# Nanobody Design Against a DUF7508 Domain-Containing Protein

The target is a DUF7508 domain-containing protein from a Rhodospirillaceae bacterium, and the binder is a nanobody. Residues are numbered sequentially along each chain.

Target sequence: MSIRLDKPWIEFSKQSIDRLTGHLGVYQLANAGKEIIYIGVAGARSRFGLRGELQKWLELDDIATSFFRLEVTMAYKTRHAELLQIFLYDFKRLPLANKNLNVKSMGRLNVG

Starting nanobody: EVQLVESGGGLVQAGGSLRLSCVASGITDPNLAMAWYRQPPGNERDWVATIIGSETDYADSVKGRFTVSRDNAKNTLYLQMNSLEPEDTATYYCWDYYDQIWGQGTLVTVSS

Computed backbone of the complex, before any changes:
Amino acid sequence: MSIRLDKPWIEFSKQSIDRLTGHLGVYQLANAGKEIIYIGVAGARSRFGLRGELQKWLELDDIATSFFRLEVTMAYKTRHAELLQIFLYDFKRLPLANKNLNVKSMGRLNVG
Amino acid sequence: EVQLVESGGGLVQAGGSLRLSCVASGITDPNLAMAWYRQPPGNERDWVATIIGSETDYADSVKGRFTVSRDNAKNTLYLQMNSLEPEDTATYYCWDYYDQIWGQGTLVTVSS
Repeated sequence: MSIRLDKPWIEFSKQSIDRLTGHLGVYQLANAGKEIIYIGVAGARSRFGLRGELQKWLELDDIATSFFRLEVTMAYKTRHAELLQIFLYDFKRLPLANKNLNVKSMGRLNVG
Repeated sequence: EVQLVESGGGLVQAGGSLRLSCVASGITDPNLAMAWYRQPPGNERDWVATIIGSETDYADSVKGRFTVSRDNAKNTLYLQMNSLEPEDTATYYCWDYYDQIWGQGTLVTVSS
């Protein structure tokens, strides 16, 4: 039993992504060398689930993504944190895009 | 819903110290991945530090001077900043990786 996400990589393309279902879960983006560059989540606030989250990355096109893979899970919050923590343990750093966010596209200003 | 509120910013002399706080409300998982970012005047937001569970990672420019920590009982993320330099002048934001939400920021000004 593996706590790492070990599924085969899928080519990061509009065709592959548009065919996804809108399920919730976690995903990883990788560069051409299959090095993980981002670990993300499609949770309660993801209007179109995993498909919608990956479609947003297609529009950004700012981190040279070549592959993705995903895991459908209702435990997406816990799984997302787990995958980030495992990567940090393994590589002693976060994935590049988890540090160098495109703040205009990825986050919202919190009112409060 | 999640809300993040930063505080503790102000004017400090070079070489001084300051502790920032980020109070998170609406969070039910104390092991959430959270981070500090900063935005110098006229520049993009830069990553400063991340904490996930007990694991931490720091930008090279702040290693040895800044320490990120959290108090789960208070749902509060801290950034202890020591040996401050004028280049540390910025608005500091906390970030929630899961909810992808920023706080409103707290201004730190380091005078020479």

Each effect below comes from comparing a structure prediction model's scores for the interface, so structures and outcomes alike are computed, not measured.

## 1. Round 1: T56L

The mutation replaces T56, in the nanobody's CDR2, with leucine. In the starting design, which is the first incumbent, T56 only grazes the target's L88.

The variant ranks level with the incumbent, which stays. L56 makes no steady contact with the target. A greasier side chain probably gains little where it has no lasting partner.

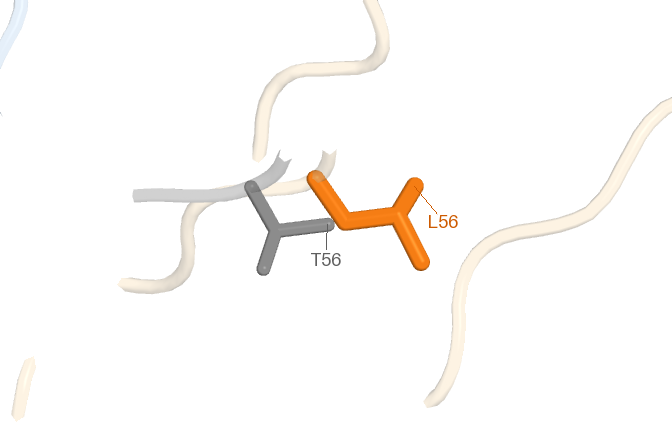
Close-up of T56L, with the old side chain in gray and the new one in orange; no target residue (these would be blue) is close enough to be drawn. The close-ups each come from a single predicted structure, whose polar contacts are dashed; only those that persist from model to model count as bonds in the text.

## 2. Round 2: T28V and D57H

Two mutations arrive together. T28, in CDR1, has no steady contact with the target. D57, in CDR2, packs against the target's L88 and R93, and its side chain hydrogen-bonds to the backbone of L94.

The pair ranks worse, and the incumbent stays. The model settles on no reliable pose, so there are no new contacts to read. One plausible factor is the loss of D57's negative charge beside the target's positive R93, but the shared change at T28 leaves the blame undivided.

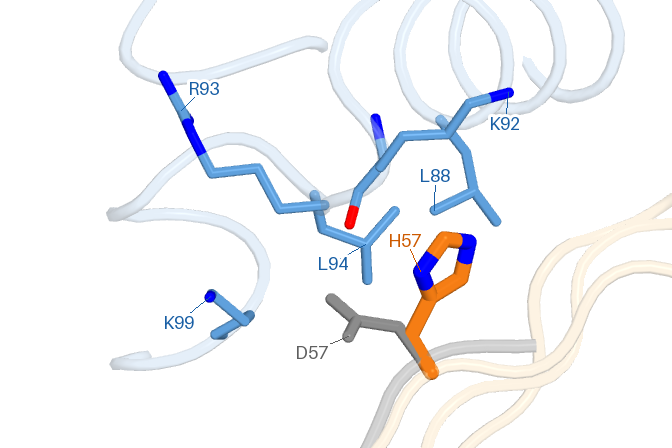
Close-up of D57H, laid onto the earlier design's pose, with target residues L88, K92, R93, L94 and K99.

## 3. Round 3: I52G and I101T

I52, in CDR2, packs on the target's L84, Q85 and L88. I101, in CDR3, lightly brushes the target's R45 and R108. The mutations turn them into glycine and threonine.

This variant scores below the incumbent, which is kept. Again the predicted pose is unreliable. Glycine has no side chain to fill the space isoleucine occupied, which may be part of the problem, though I101T could contribute too.

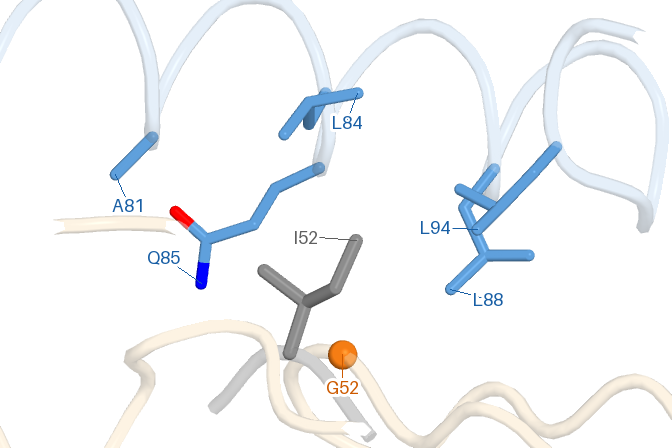
Close-up of I52G, with target residues A81, L84, Q85, L88 and L94.

## 4. Round 4: L32Y and I52S

Position 52 changes again, this time to serine, alongside L32Y in CDR1. In the incumbent, L32 packs on the target's K77, while I52 has the same L84, Q85 and L88 contacts as before.

The pair is predicted to impair binding, so the incumbent holds its place. No dependable pose emerges. Serine is small and polar, likely a poor substitute for isoleucine against leucines, but L32Y may share the responsibility.

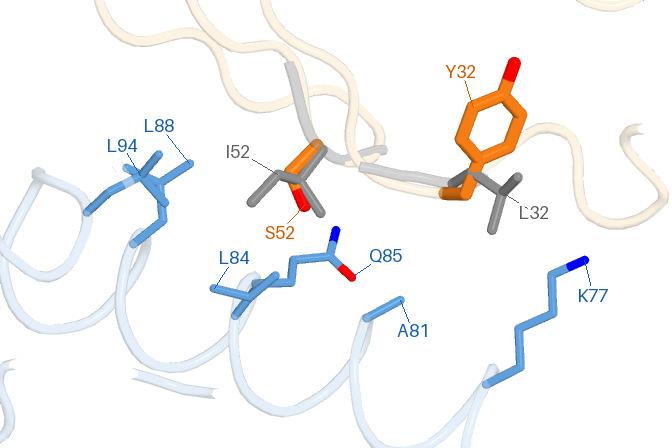
Close-up of I52S and L32Y, laid onto the earlier design's pose, with target residues K77, A81, L84, Q85, L88 and L94.

## 5. Round 5: I52V and Y97L

I52 now becomes valine, a slightly smaller hydrophobic residue. Y97, in CDR3, becomes leucine; its side chain hydrogen-bonds to the backbone of the target's N98.

The double mutant ranks far better and becomes the incumbent. V52 packs on the target's A81, L84 and Q85, and L97 packs on H80. Elsewhere, the binder's D57 adds packing on L94, and Y98 both packs on and hydrogen-bonds to H80. There are losses as well: Y37's hydrogen bond to the backbone of K99, Y98's packing on Y76, and D99's salt bridge with R45. Valine probably suits this partly greasy surface, but the contacts do not explain so large a gain, nor do they divide it between the mutations.

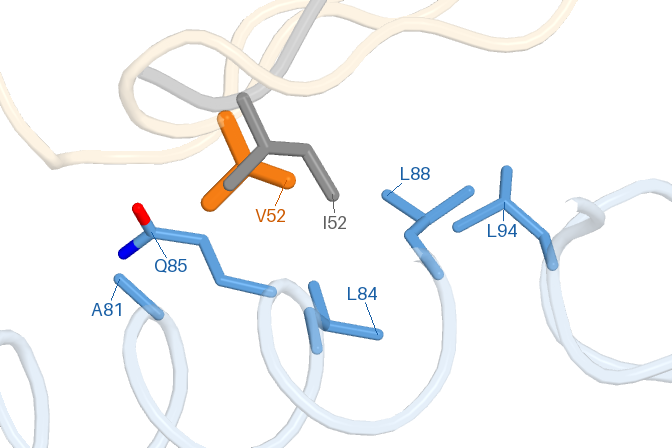
Close-up of I52V, with target residues A81, L84, Q85, L88 and L94.

## 6. Round 6: Y98A

This mutation cuts a large aromatic side chain in CDR3 down to a single methyl group. In the incumbent, Y98 packs on the target's K77 and H80 and hydrogen-bonds to H80.

Alanine ranks better, and the variant takes over as incumbent. A98 still packs on K77 but gives up H80. Meanwhile the binder's Y37 hydrogen-bonds to the backbone of the target's N98, W95 packs on L101, and I101 packs on R45. A smaller residue may leave its neighbors more room to settle, which would outweigh the contacts lost.

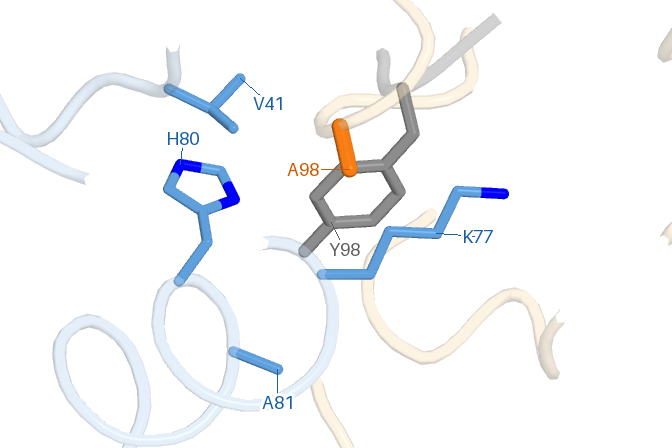
Close-up of Y98A, with target residues V41, K77, H80 and A81.

## 7. Round 7: I101V

I101, in CDR3, packs on the target's R45. Valine trims it while keeping it branched and hydrophobic.

The change makes no real difference to the ranking, so the incumbent stays. V101 keeps the packing on R45. The binder's own R45 gains packing on the target's L101, while W95 loses its hold on that same leucine. The likeness of the two side chains probably accounts for the tie.

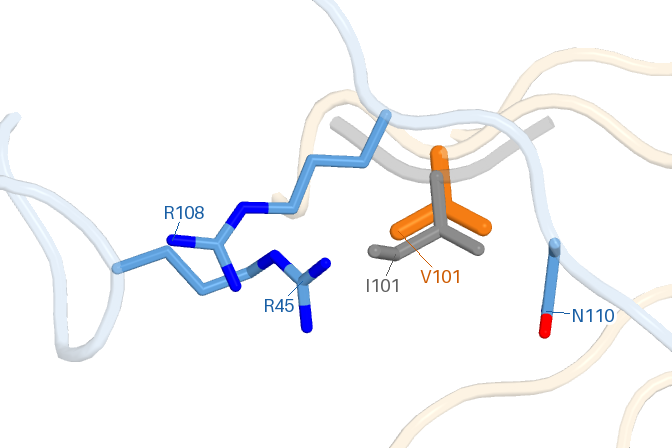
Close-up of I101V, with target residues R45, R108 and N110.

## 8. Round 8: V52M

Position 52 is tested alone here. V52 packs on the target's A81, L84, Q85 and L88, and methionine is also hydrophobic, but longer and unbranched.

Methionine ranks far worse, and the incumbent remains. The model finds no trustworthy pose. Since greasiness is retained, the extra length is a likely culprit: this spot seems to want a compact side chain.

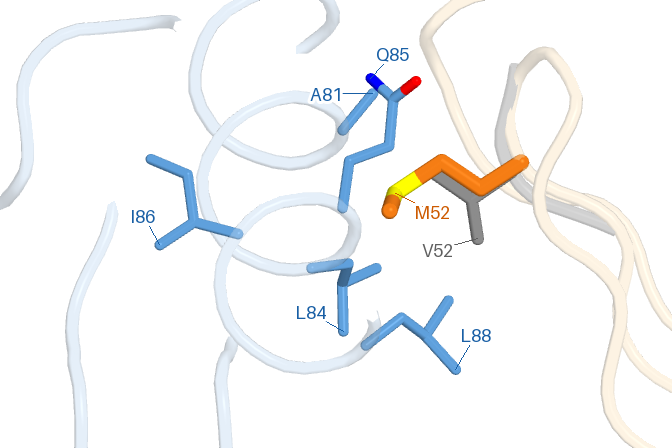
Close-up of V52M, laid onto the earlier design's pose, with target residues A81, L84, Q85, I86 and L88.

## 9. Round 9: D29A

D29, in CDR1, packs on the target's K77. The mutation to alanine removes its negative charge.

The variant scores far below the incumbent, which is retained. The pose becomes unreliable, leaving no replacement contacts to describe. An acid beside a lysine is a natural match of charges, and losing it may be costly here.

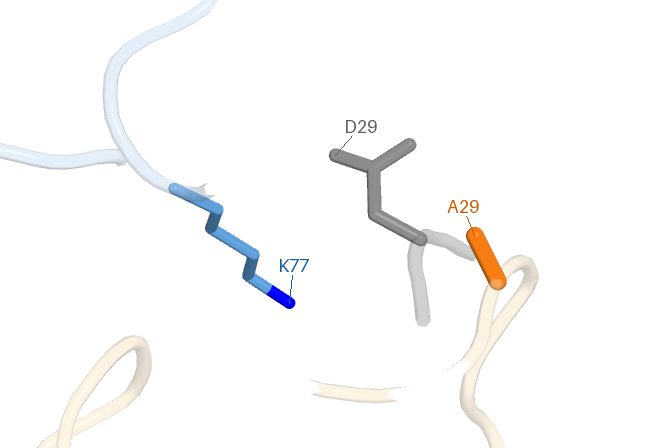
Close-up of D29A, laid onto the earlier design's pose, with target residue K77.

## 10. Round 10: S54G and Q100R

S54, in CDR2, just reaches the target's Q85. Q100, in CDR3, makes similarly slight contact with E53 and R108. They become glycine and arginine.

The result is a tie, and the incumbent stays. G54 still only skims Q85, while R100 forms a salt bridge with the target's E53, as opposite charges can. At the same time, the binder's W95 loses its packing on L101. The contacts do not show why a new salt bridge brings no predicted benefit.

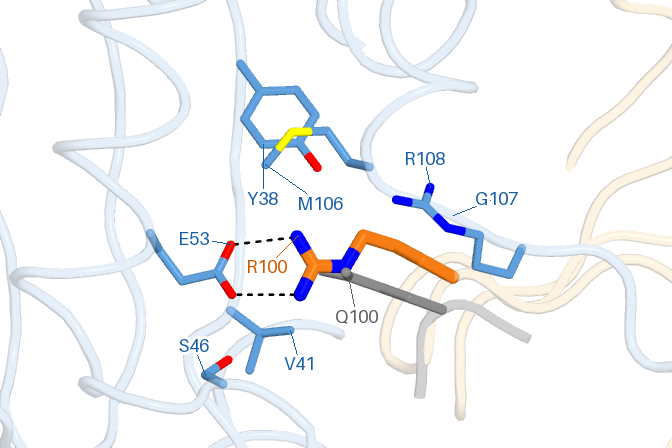
Close-up of Q100R, with target residues Y38, V41, S46, E53, M106, G107 and R108.

## 11. Round 11: V52H and G53Y

Two neighbors in CDR2 change. V52 packs on the target's A81, L84, Q85 and L88; G53 has only slight contact with Q85. Both replacements, histidine and tyrosine, are bulkier and carry rings.

The pair ranks far lower than the incumbent, which stays in place. No credible pose is found. Bulk and polarity at position 52 may both hurt, though G53Y adds bulk of its own and the two effects cannot be separated.

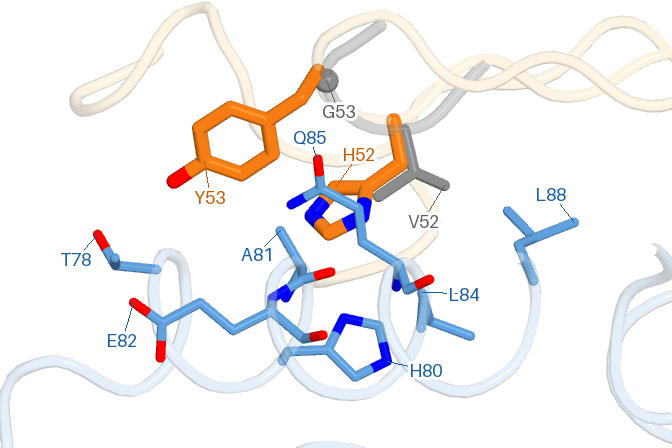
Close-up of V52H and G53Y, laid onto the earlier design's pose, with target residues T78, H80, A81, E82, L84, Q85 and L88.

## 12. Round 12: V52K and I101S

V52, with its packing on the target's A81, L84, Q85 and L88, becomes lysine. I101, which packs on the target's R45, becomes serine.

This variant is predicted to impair binding severely, and the incumbent is unchanged. Its pose cannot be relied on. A long, charged lysine is probably ill suited to a site lined by alanine and leucine, but the loss of a hydrophobic residue at 101 is mixed into the result.

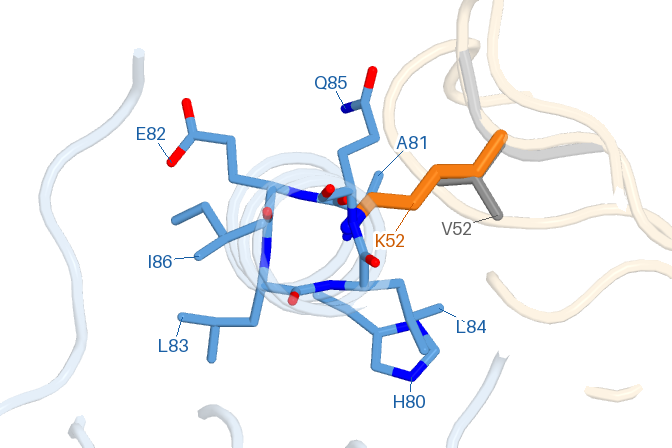
Close-up of V52K, laid onto the earlier design's pose, with target residues H80, A81, E82, L83, L84, Q85 and I86.

## 13. Round 13: D57F

D57 now changes alone. In the incumbent it packs on the target's L88, R93 and L94, its side chain hydrogen-bonds to the backbone of L94, and it forms a salt bridge with K99. Phenylalanine offers a large aromatic ring instead.

The mutant ranks far worse, so the incumbent stays. The predicted pose is not dependable. Phenylalanine cannot form a salt bridge or a side-chain hydrogen bond, a likely handicap next to R93 and K99.

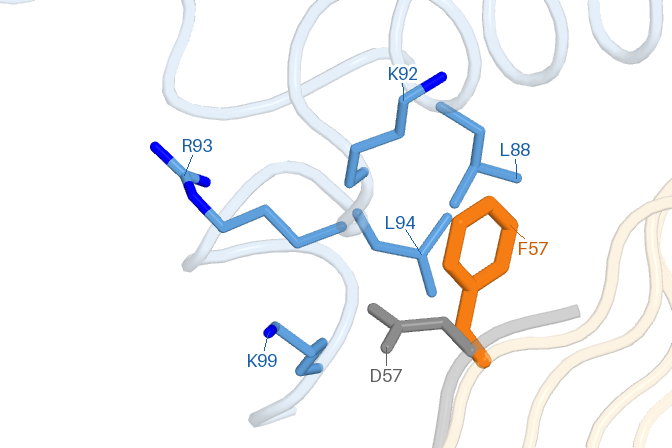
Close-up of D57F, laid onto the earlier design's pose, with target residues L88, K92, R93, L94 and K99.

## 14. Round 14: D57E and L97Y

Position 57 keeps its negative charge but gains length. With it, L97, which packs on the target's H80, returns to the tyrosine of the starting design. D57's contacts are those of the previous round.

The double mutant scores above the incumbent and replaces it. E57 packs on R93 and K99, keeps the side-chain hydrogen bond to the backbone of L94, and keeps the salt bridge with K99. Y97 packs on L84 and N98 and hydrogen-bonds to N98's backbone. Around them, the binder's E55 gains packing on Y89, W95 on G107, and I101 on N110, while Y37 and W95 give up L101. Retaining the acid probably helps, but the gain belongs to the pair.

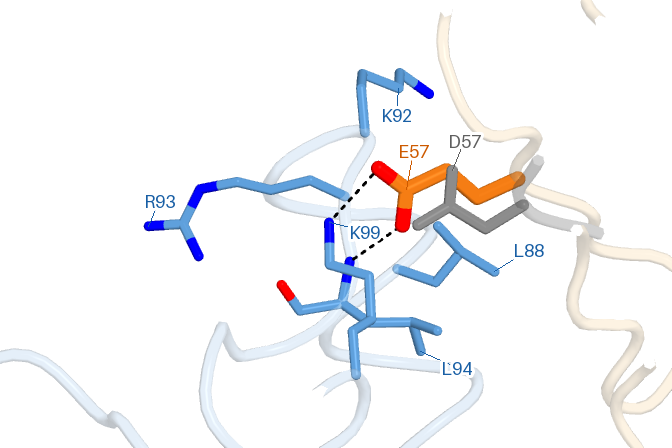
Close-up of D57E, with target residues L88, K92, R93, L94 and K99.

## 15. Round 15: E55R

E55, in CDR2, packs on the target's Q85, L88 and Y89. Arginine reverses its charge.

The ranking barely moves, and the incumbent stays. R55 packs on the same three residues, although the binder's Y97 loses its packing on L84 and I101 loses N110. Both side chains are long enough to lie against this patch, so charge seems to matter little here.

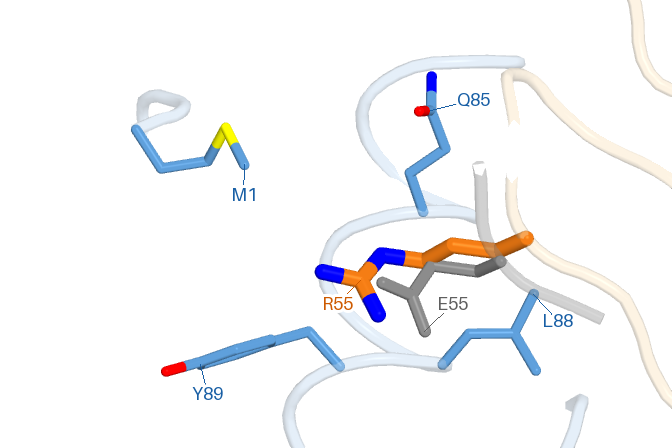
Close-up of E55R, with target residues M1, Q85, L88 and Y89.

## 16. Round 16: N31R

N31, in CDR1, makes only passing contact with the target's A81. The mutation installs a longer, positively charged side chain.

The variant and the incumbent rank about equally, so nothing is carried forward. R31 touches A81 just as lightly, while the nearby D29 loses its hydrogen bond to the target's T78. Arginine's charge finds no partner, which may be why it adds nothing.

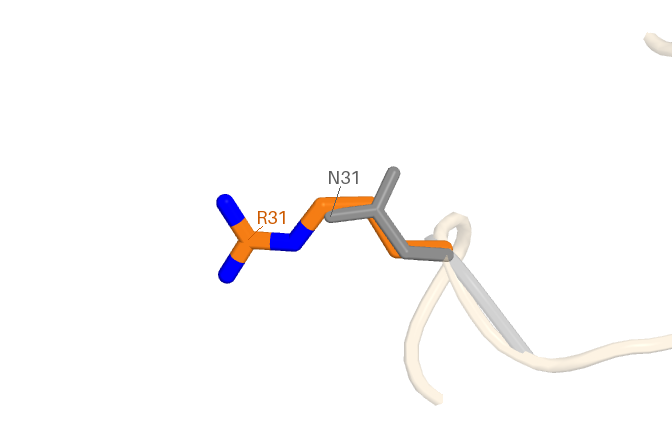
Close-up of N31R, with no target residue close enough to be drawn.

## 17. Round 17: L32Y and V52R

L32 packs on the target's K77, and V52 packs on A81, L84 and Q85. They become tyrosine and arginine.

The pair falls far below the incumbent, which is kept. There is no reliable pose to interpret. Arginine's length and charge look like a poor match for the small hydrophobic site under V52, though L32Y may also do harm.

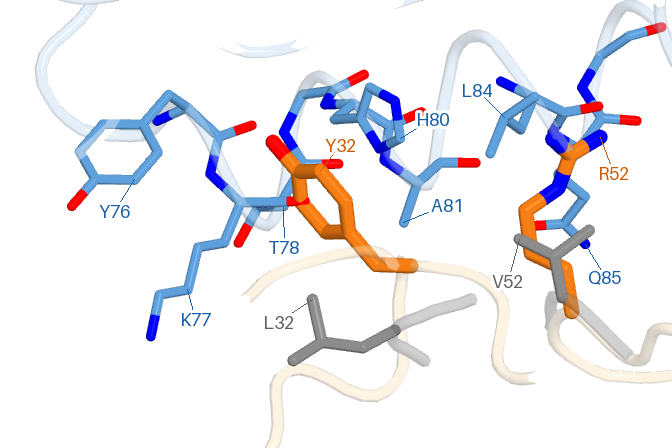
Close-up of V52R and L32Y, laid onto the earlier design's pose, with target residues Y76, K77, T78, R79, H80, A81, L84, Q85 and I86.

## 18. Round 18: S54P and D99N

S54 has slight contact with the target's Q85. D99, in CDR3, forms a salt bridge with K77. Proline and asparagine take their places.

The pair ranks on a par with the incumbent, which stays. P54 packs on Q85, and N99 swaps the salt bridge for a hydrogen bond to K77. The binder's Y37 gains packing on K99, while E55 loses Q85, I101 loses N110, and W102 loses G107. Asparagine is polar enough to keep hold of the lysine without a charge, which may help explain the tie.

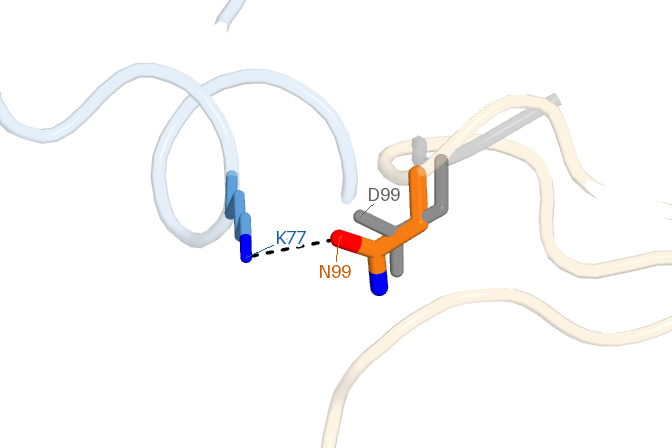
Close-up of D99N, with target residue K77.

## The final design

The overall best is the incumbent set in round 14. It ranks far better than the starting design and differs from it by I52V, D57E and Y98A; position 97 is tyrosine again.

Final nanobody: EVQLVESGGGLVQAGGSLRLSCVASGITDPNLAMAWYRQPPGNERDWVATIVGSETEYADSVKGRFTVSRDNAKNTLYLQMNSLEPEDTATYYCWDYADQIWGQGTLVTVSS

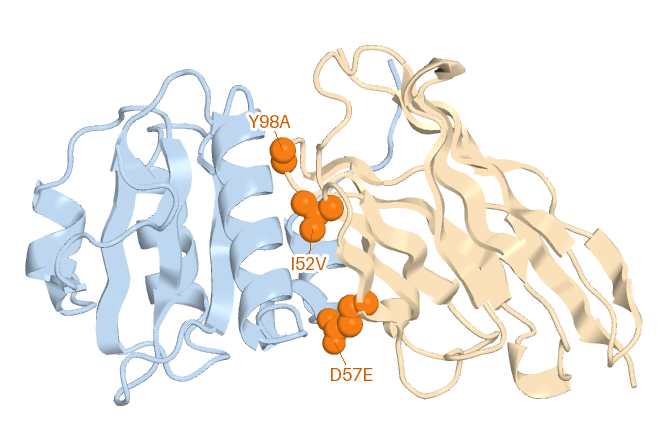
The whole final complex, with the target in pale blue, the binder in pale orange, and the side chains that differ from the start as orange spheres.

## What this target wants from a binder

The predictions favor a compact, branched hydrophobic residue at position 52, facing the target's A81, L84 and Q85. Valine and isoleucine both give usable poses there. Methionine fails on its own; glycine, serine, histidine, lysine and arginine all rank lower too, but each alongside another mutation.

Position 57 favors an acid, near the target's R93 and K99. Aspartate and glutamate both work, and phenylalanine alone does badly. Histidine also does badly, though in a pair. Glutamate's edge over aspartate is uncertain because L97Y came with it.

In CDR1, D29 looks important beside the target's K77, at least compared with alanine. L32 packs on that lysine too, but tyrosine there was tried only together with changes at 52, so its own effect is open. In CDR3, position 98 favors alanine over tyrosine, a reminder that a bigger side chain with more to touch is not always predicted to bind better. Position 99 appears to accept either an acid or asparagine against K77.

Position 97 is less settled: leucine and tyrosine each appear in improved pairs. At 101, valine matches isoleucine, while threonine and serine were tested only in losing pairs, so a branched hydrophobic is the safer choice. Y37, W47, T50, W95 and W102 also contribute contacts in the final model, but no mutation tests them.

Positions 31, 54, 55, 56 and 100 tolerate the changes tried, with 54 and 100 tested only in pairs. The predictions favor spending little effort there, and avoiding long or polar side chains at 52 and the loss of negative charge at 29 or 57.